# Shaping a minibinder for the repressor NadR

Target, the bacterial transcription repressor NadR: MEKEMTGADRRKKLILLMRESEQPLSGTQLGQVTGVSRQVVVQDIALLRTEGYPIVSTAKGYLLNEPKCATRVLKVCHTNEQVEEELTTIVDLGGTVLNVMVNHRVYGRVEAALNIRNRRDVQGFLNDLRTGKSVPLLNVTSGYHFHKISAESEEVLDEIEHALQKKGFLAEVMPYEQETHA

Starting binder, 63 residues: SRRYERRLFRIFERIMRLLSRGNPREFAKEFAKFRRMREEAGSEDDARYYRRLSTKLVYALSQ

A model of the two together, with the target as the first chain:
Amino acid sequence: MEKEMTGADRRKKLILLMRESEQPLSGTQLGQVTGVSRQVVVQDIALLRTEGYPIVSTAKGYLLNEPKCATRVLKVCHTNEQVEEELTTIVDLGGTVLNVMVNHRVYGRVEAALNIRNRRDVQGFLNDLRTGKSVPLLNVTSGYHFHKISAESEEVLDEIEHALQKKGFLAEVMPYEQETHA
Amino acid sequence: SRRYERRLFRIFERIMRLLSRGNPREFAKEFAKFRRMREEAGSEDDARYYRRLSTKLVYALSQ
């Protein structure tokens, strides 16, 4: 197997670089650090924007325009019928659902960006999830999965976590399920 | 594009069948093709379609 940074790994590194920088970073600078051409970085930025990352192009380069916020990864388990209640609870308390992910024992880690901020986003997500006959497994699942949540403060995250616990949606994260992430 | 969507959906369907049969080696092969399709997205519509199917895949794997 060839050892090389995947496009997904490179884009995660780009986000980390922009998140840590106080100044815009040029496509050339980002390419030098990640080992690719400026043209590849331009394509990466476009892809990241479609995932909802608030990247601004300036005369001096790229800037990640994220409000400073607290984040937390929560493990959840609930039925398909409870997905709407879960997501609505989070957004109504001021949370943003950044992603959904699983740590599958056989297939590894799989994730998708969501960026669900409000009830309208929740409804769009539910429509997308239910469209098409080709995904029958979604009609049966009550599986464990993870969400990275952002909110304006740790106190708001505590409120969100408490609300999910009261509804019985929260599951304990085991030590082997912890993964370092930026 | 409809060509991008058709190709991605075909890979997605094969992955879903492999999940039901529990074939991890073939899953890994098809999943690599699925992830490569992210790199081949030529428009915002393509990227949004990829996001939609990748989300469905994550929820399918949560079981």
């Amino acid at each position: 197997m060839e050892k090389e940074m995947t496009g997904a790994d490179r884009r995660k590194k780009l986000i980390l670089l922009m998140r840590e920088s106080e100044q815009p970073l040029s496509g050339t600078q980002l390419g030098q650090v990640t080992g690719v051409s400026r043209q590849v970085v331009v394509q990466d930025i476009a892809l990241l924007r479609t995932e909802g990352y608030p990247i601004v192009s300036t005369a001096k380069g790229y800037l990640l325009n994220e409000p400073k916020c607290a984040t937390r990864v929560l493990k959840v388990c609930h039925t398909n019928e409870q997905v709407e209640e879960e997501l609505t609870t989070i957004v109504d308390l001021g949370g943003t659902v950044l992603n959904v992910m699983v740590n599958h024992r056989v297939y590894g880690r799989v994730e998708a960006a969501l960026n669900i901020r409000n009830r309208r986003d929740v409804q769009g997500f539910l429509n997308d999830l239910r469209t098409g006959k080709s995904v029958p497994l979604l009609n049966v699942t009550s599986g464990y999965h993870f969400h990275k949540i952002s909110a304006e403060s740790e106190e708001v995250l505590d409120e969100i976590e408490h609300a999910l616990q009261k509804k019985g949606f929260l599951a304990e994260v085991m030590p082997y399920e912890q993964e370092t992430h930026a | 594009s409809r060509r991008y969507e058709r190709r991605l959906f075909r890979i997605f369907e094969r992955i879903m069948r492999l999940l039901s049969r529990g074939n991890p080696r073939e899953f890994a092969k098809e999943f690599a093709k699925f992830r490569r399709m992210r790199e081949e997205a030529g428009s915002e519509d393509d990227a949004r379609y990829y996001r939609r199917l990748s989300t469905k895949l994550v929820y399918a794997l949560s079981q």

The binder has three helices. Helix 3 lies along target strand residues V100–V102 and V110–A113 and reaches the helix carrying F125 and L129. Helices 1 and 2 meet the target loop around Y107, and helix 2 also faces a charged patch containing target R11 and E51.

All effects on binding described here, like the structures, are computed predictions rather than laboratory measurements. Each trial substitutes binder residues in the working design, the best so far, and is compared with it.

## Helix 3 and its surroundings

Would you expect L61->V to destabilise the complex? No, predicted stability stays about the same, and the working design keeps leucine. On helix 3, L61 touches target V102, H104, Y107 and V110. The shorter valine reaches only V102 and H104, apparently at little cost.

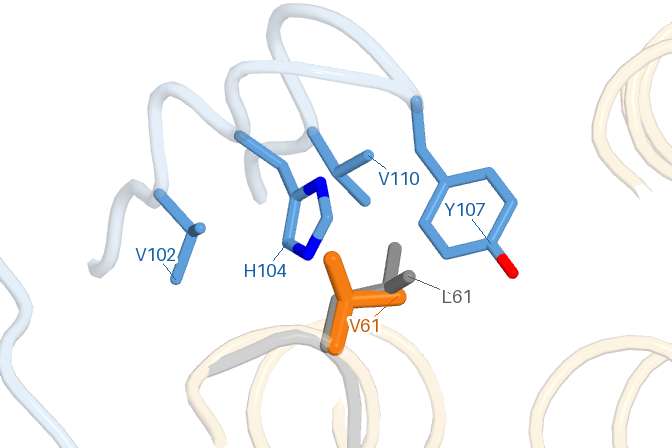
L61->V beside target V102, H104, Y107 and V110, with the old side chain gray, the new one orange and target residues blue. The close-ups each come from a single predicted structure, whose polar contacts are dashed; the text follows the consensus of the predictions, so the two can differ.

In what direction, if any, would N23->F with Y59->L move binding? Downward, by prediction, so neither is kept. Loop position 23 only grazes target Y107 either way. On helix 3, Y59 rests against target V100, F125, L129 and H145, whereas leucine meets L129 and V140. Losing the broad aromatic ring is the likelier cause, though it is not tested alone.

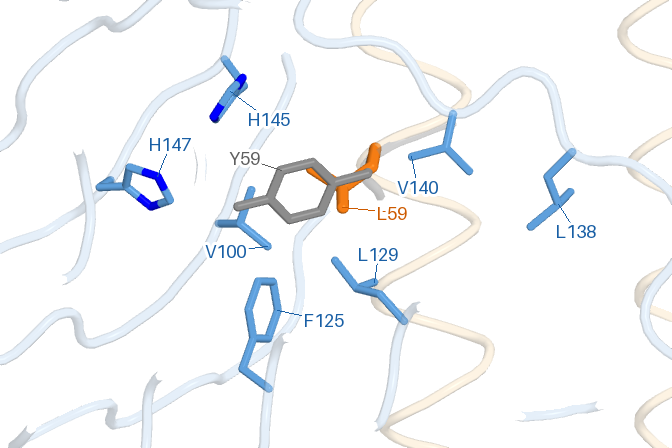
Y59->L among target V100, F125, L129, V140 and H145.

Does R51->Q favour binding or disfavour it? It is predicted to favour it, and Q51 joins the working design. This helix 3 arginine hydrogen-bonds to the backbone of target A113 and L114. Glutamine keeps the A113 bond and settles against that residue, while binder T55 gains contact with target L114. A shorter, neutral side chain may let the helix sit more snugly.

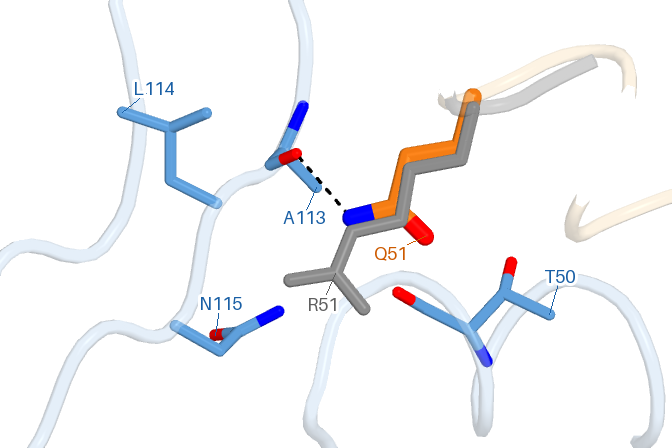
R51->Q near target T50, A113 and L114.

Consider V58->M, Y59->L and S62->Y together. Do they raise, lower or preserve binding? They lower predicted binding sharply and are dropped. On helix 3, V58 ordinarily nestles against the target strands, Y59 reaches target F125, and S62 skims target G143–H145. The variant cannot be placed reliably, so crowding by methionine and tyrosine is only a guess.

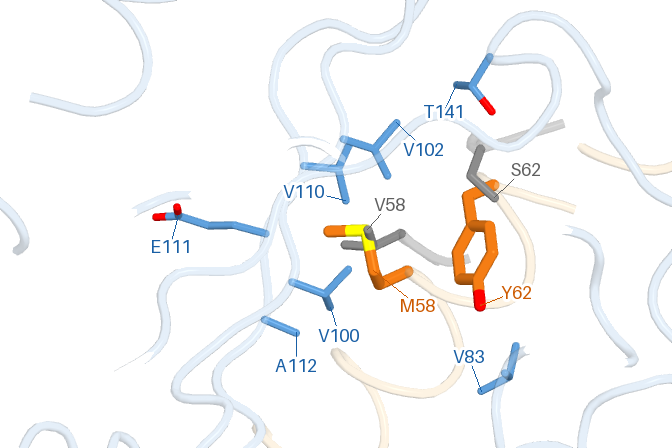
V58->M and S62->Y with target V100, V102, V110 and T141.

True or false: T55->V with S62->A would cost some binding. False; predicted binding improves, and both carry forward. Valine keeps threonine's contacts with target L114 and F125 and adds A112, while alanine, like serine, only brushes the target. Removing a hydroxyl from the greasy surroundings of position 55 plausibly helps, but either substitution could contribute.

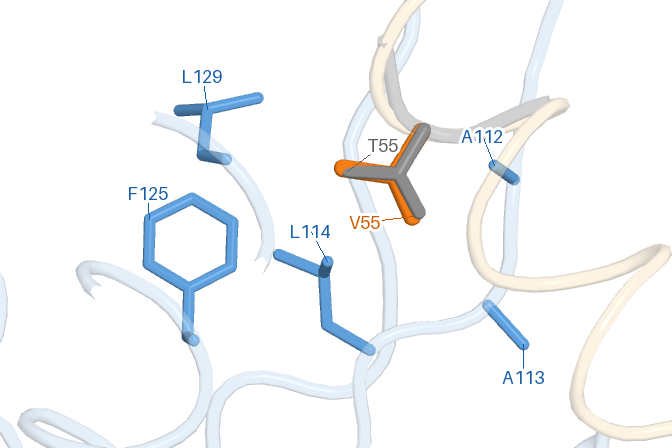
T55->V beside target A112, L114 and F125.

## The Y107 loop and the wider interface

Would you expect L61->Y to destabilise the complex? Yes, it is predicted to, so leucine stays. Tyrosine retains leucine's neighbours and adds hydrogen bonds to the backbone of target Y107 and G108, but binder V58 loses contact with target V102. The ring may disturb nearby packing more than its new bonds repay.

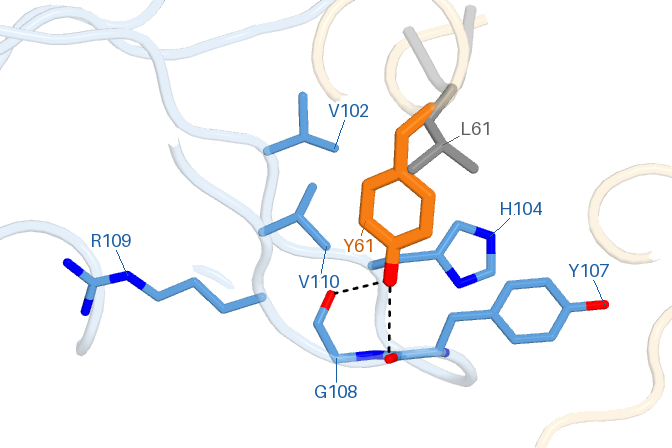
L61->Y with target V102, H104, Y107, G108 and V110.

In what direction, if any, would M16->F, R38->Y and A47->N move binding? Downward in the prediction, and none is kept. F16 on helix 1 gains contact with target L138. However, Y38 on helix 2 gives up arginine's salt bridge to target E51, and N47 on helix 3 loses alanine's contact with target T50. These losses may outweigh the gain.

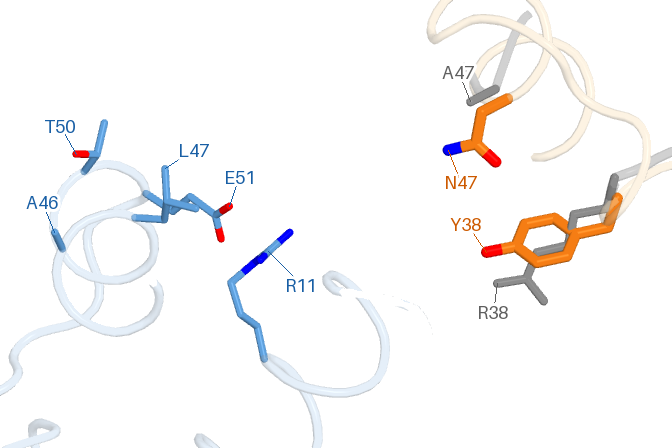
R38->Y and A47->N near target R11, T50 and E51.

Does L19->F with Y59->T favour binding or disfavour it? The pair strongly disfavours predicted binding and is set aside. Position 19 on helix 1 leans on target Y107 either way. Threonine at 59 keeps only target V140, leaving V100, F125, L129 and H145, which again suggests that this surface needs the large ring.

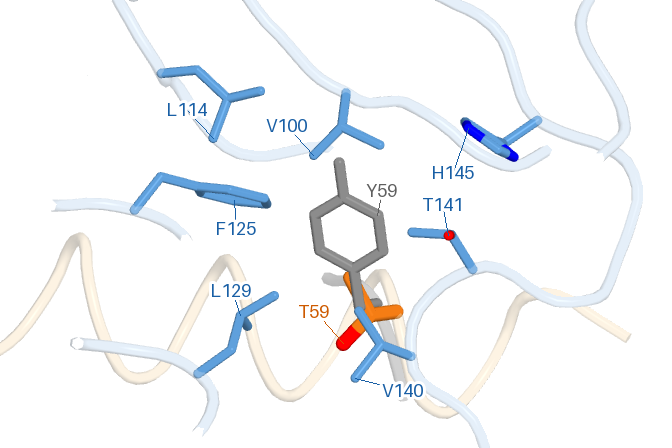
Y59->T among target V100, F125, L129, V140 and H145.

Consider P24->L. Does it raise, lower or preserve binding? It roughly preserves predicted binding, and proline stays. At the start of helix 2, proline touches target V106 and Y107. Leucine keeps only Y107, which binder L19 now leaves. A new backbone hydrogen bond between binder A62 and target G143 may compensate.

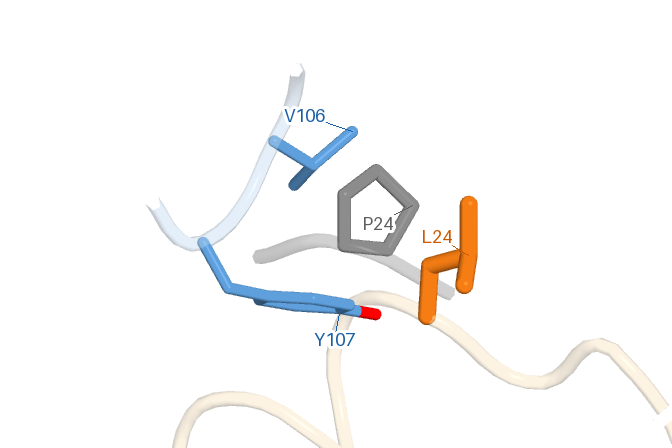
P24->L beside target V106 and Y107.

True or false: F31->L with L61->M would cost some binding. False; the design gains predicted binding and keeps both. L31 on helix 2 largely withdraws from target V110, while M61 holds target V102, H104 and V110 but releases Y107. Elsewhere, binder L18 forms a backbone hydrogen bond to Y107, and binder R48 and Q51 meet target T50 and E51, respectively. A smaller residue and a more flexible one may let the helices resettle, though their effects cannot be separated.

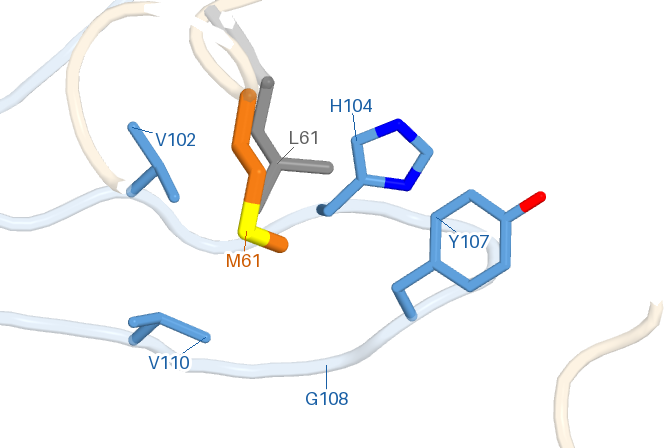
L61->M with target V102, H104, Y107 and V110.

Would you expect L18->V to destabilise the complex? No, computed stability hardly changes, and L18 remains. With valine, this helix 1 position loses its backbone bond to target Y107. Binder M61 also leaves target H104, while binder F27 gains target V110. That backbone bond therefore seems dispensable.

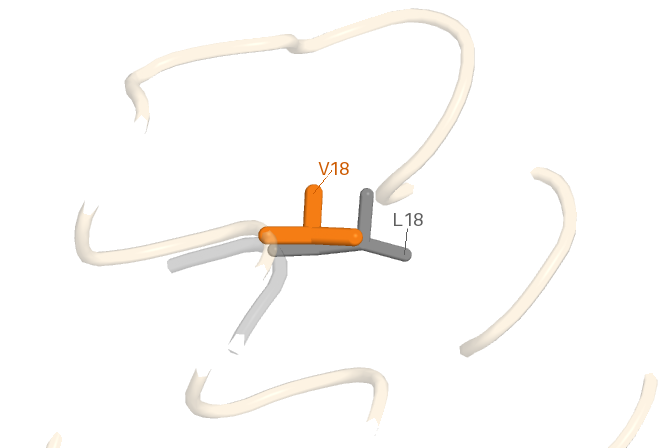
L18->V, with no target residue close enough to be drawn.

In what direction, if any, would L19->R, G22->Q and L31->M move binding? Predicted binding stays put, as does the working design. R19 loses leucine's close fit against target Y107, and M31 finds no lasting contact. Loop residue Q22, however, meets target V106 and bonds to Y107 through its backbone, so gains and losses may cancel.

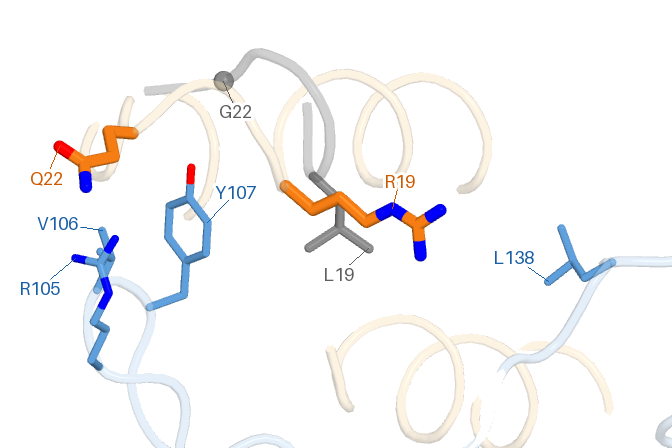
L19->R and G22->Q near target V106 and Y107.

## The charged patch and the hydrophobic centre

Do M16->V, R38->Q and Q63->A favour binding or disfavour it? They are predicted to favour it, and all enter the working design. R38 pairs with target E51 but sits close to the positive target R11. Neutral glutamine hydrogen-bonds to both, plausibly relieving repulsion. V16 also gains target P136, and the terminal A63 gives up target H104, so the credit cannot go to Q38 alone.

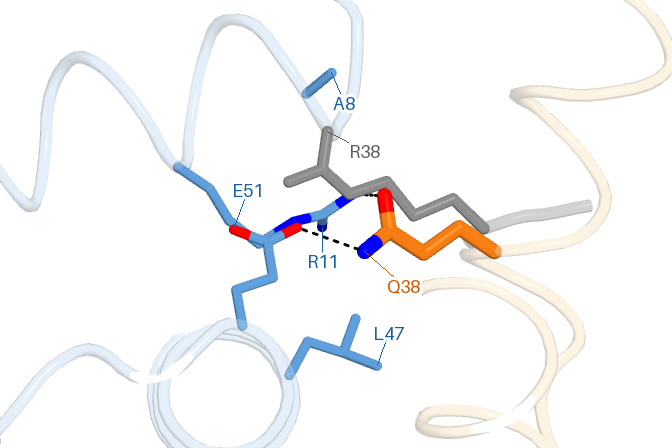
R38->Q with target R11, L47 and E51.

Consider A41->L with Y59->E. Does the pair raise, lower or preserve binding? It greatly lowers predicted binding and is rejected. L41, in a loop, makes no stable contact. E59 trades target V100, F125 and H145 for V140, and binder Q38 loses its bond to target R11. Replacing a ring with a charge in largely nonpolar surroundings is probably the main cost.

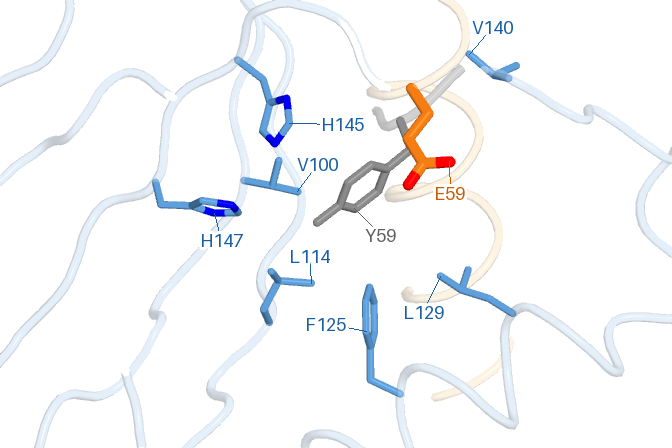
Y59->E among target V100, F125, V140 and H145.

True or false: G22->V, Q38->H and V58->F would cost some binding. True; the predicted loss is large, and none is kept. Binder positions 18, 19, 22 and 23 lose their backbone bonds to target Y107, perhaps because valine cannot turn as glycine does. H38 lacks glutamine's bonds to target R11 and E51. F58 keeps valine's strand contacts and adds target A112, but may be too bulky. Any of these could contribute.

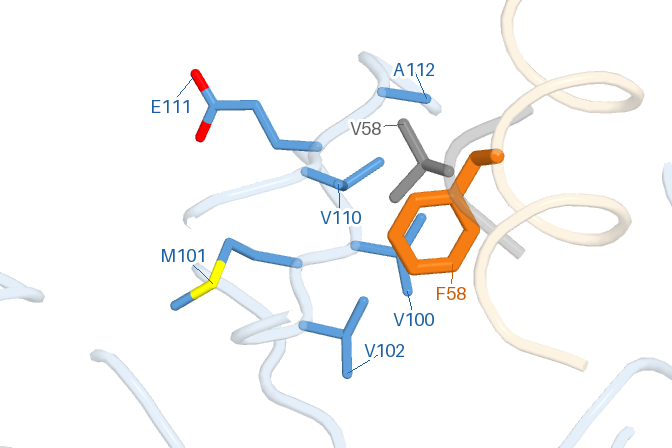
V58->F against target V100–V102 and V110–A112.

Would you expect N23->D, E39->D and E44->P to destabilise the complex? No, modelled stability is about the same, and the working design stands. D23 keeps the backbone bond to target Y107. On helix 2, D39 retains the salt bridge to target R11, loses that to R10 and adds a backbone bond to Q43. Binder position 44 has little contact to lose, so the interface seems largely conserved.

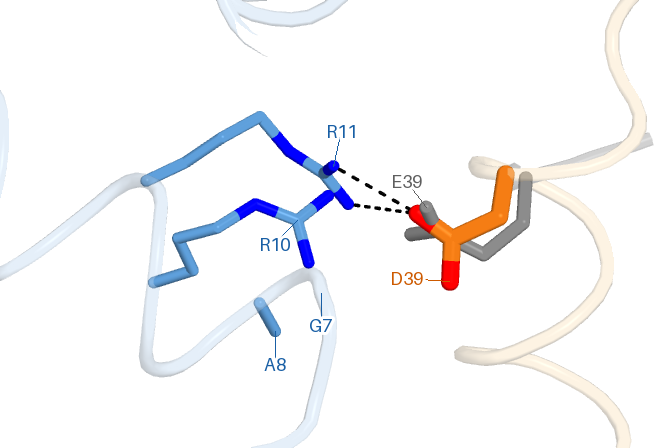
E39->D near target R10 and R11.

In what direction, if any, would V55->I with V58->M move binding? Steeply downward, by prediction, so both valines stay. I55 still touches target L114 and F125, and M58 keeps its strand neighbours while adding target A112. The contacts do not explain the drop, though larger side chains may overfill a tight fit.

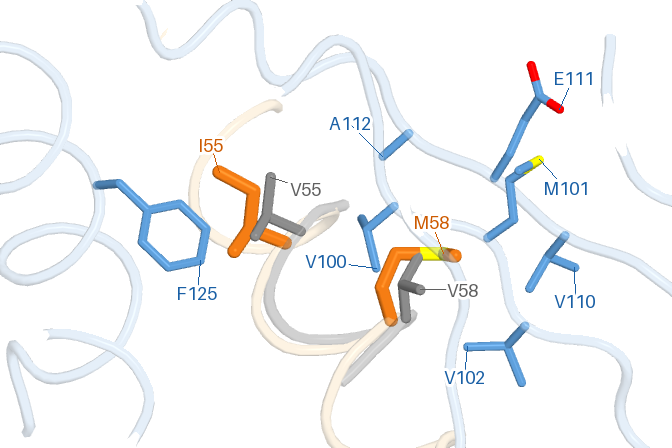
V58->M and V55->I with target V100, V102, V110, A112 and F125.

## The whole interface

The best design carries M16->V, F31->L, R38->Q, R51->Q, T55->V, L61->M, S62->A and Q63->A, and is predicted to bind far better than the start.

Its sequence: SRRYERRLFRIFERIVRLLSRGNPREFAKELAKFRRMQEEAGSEDDARYYQRLSVKLVYAMAA

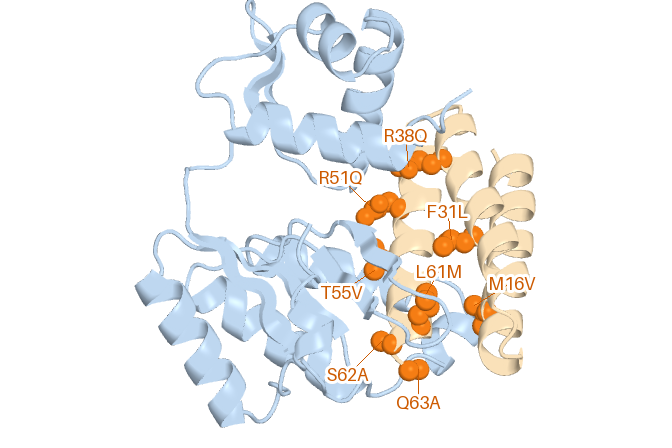
The final complex, with the target pale blue, the binder pale orange and side chains that differ from the start as orange spheres.

The predictions favour a closely fitted helix 3, with compact valines at binder positions 55 and 58 and aromatic Y59 against target V100, F125 and H145. Every variant that enlarges V58 or replaces Y59 fares worse, although always alongside other substitutions. Binder position 61 accepts valine, leucine or methionine, but does less well with tyrosine.

At the polar edges, the predictions favour glutamine over arginine at binder position 51 and, less certainly, at 38, between target R11 and E51. The residues facing target Y107 tolerate more variety. Avoid extra bulk against the target strands and small or charged side chains at binder position 59, even when they bring new contacts.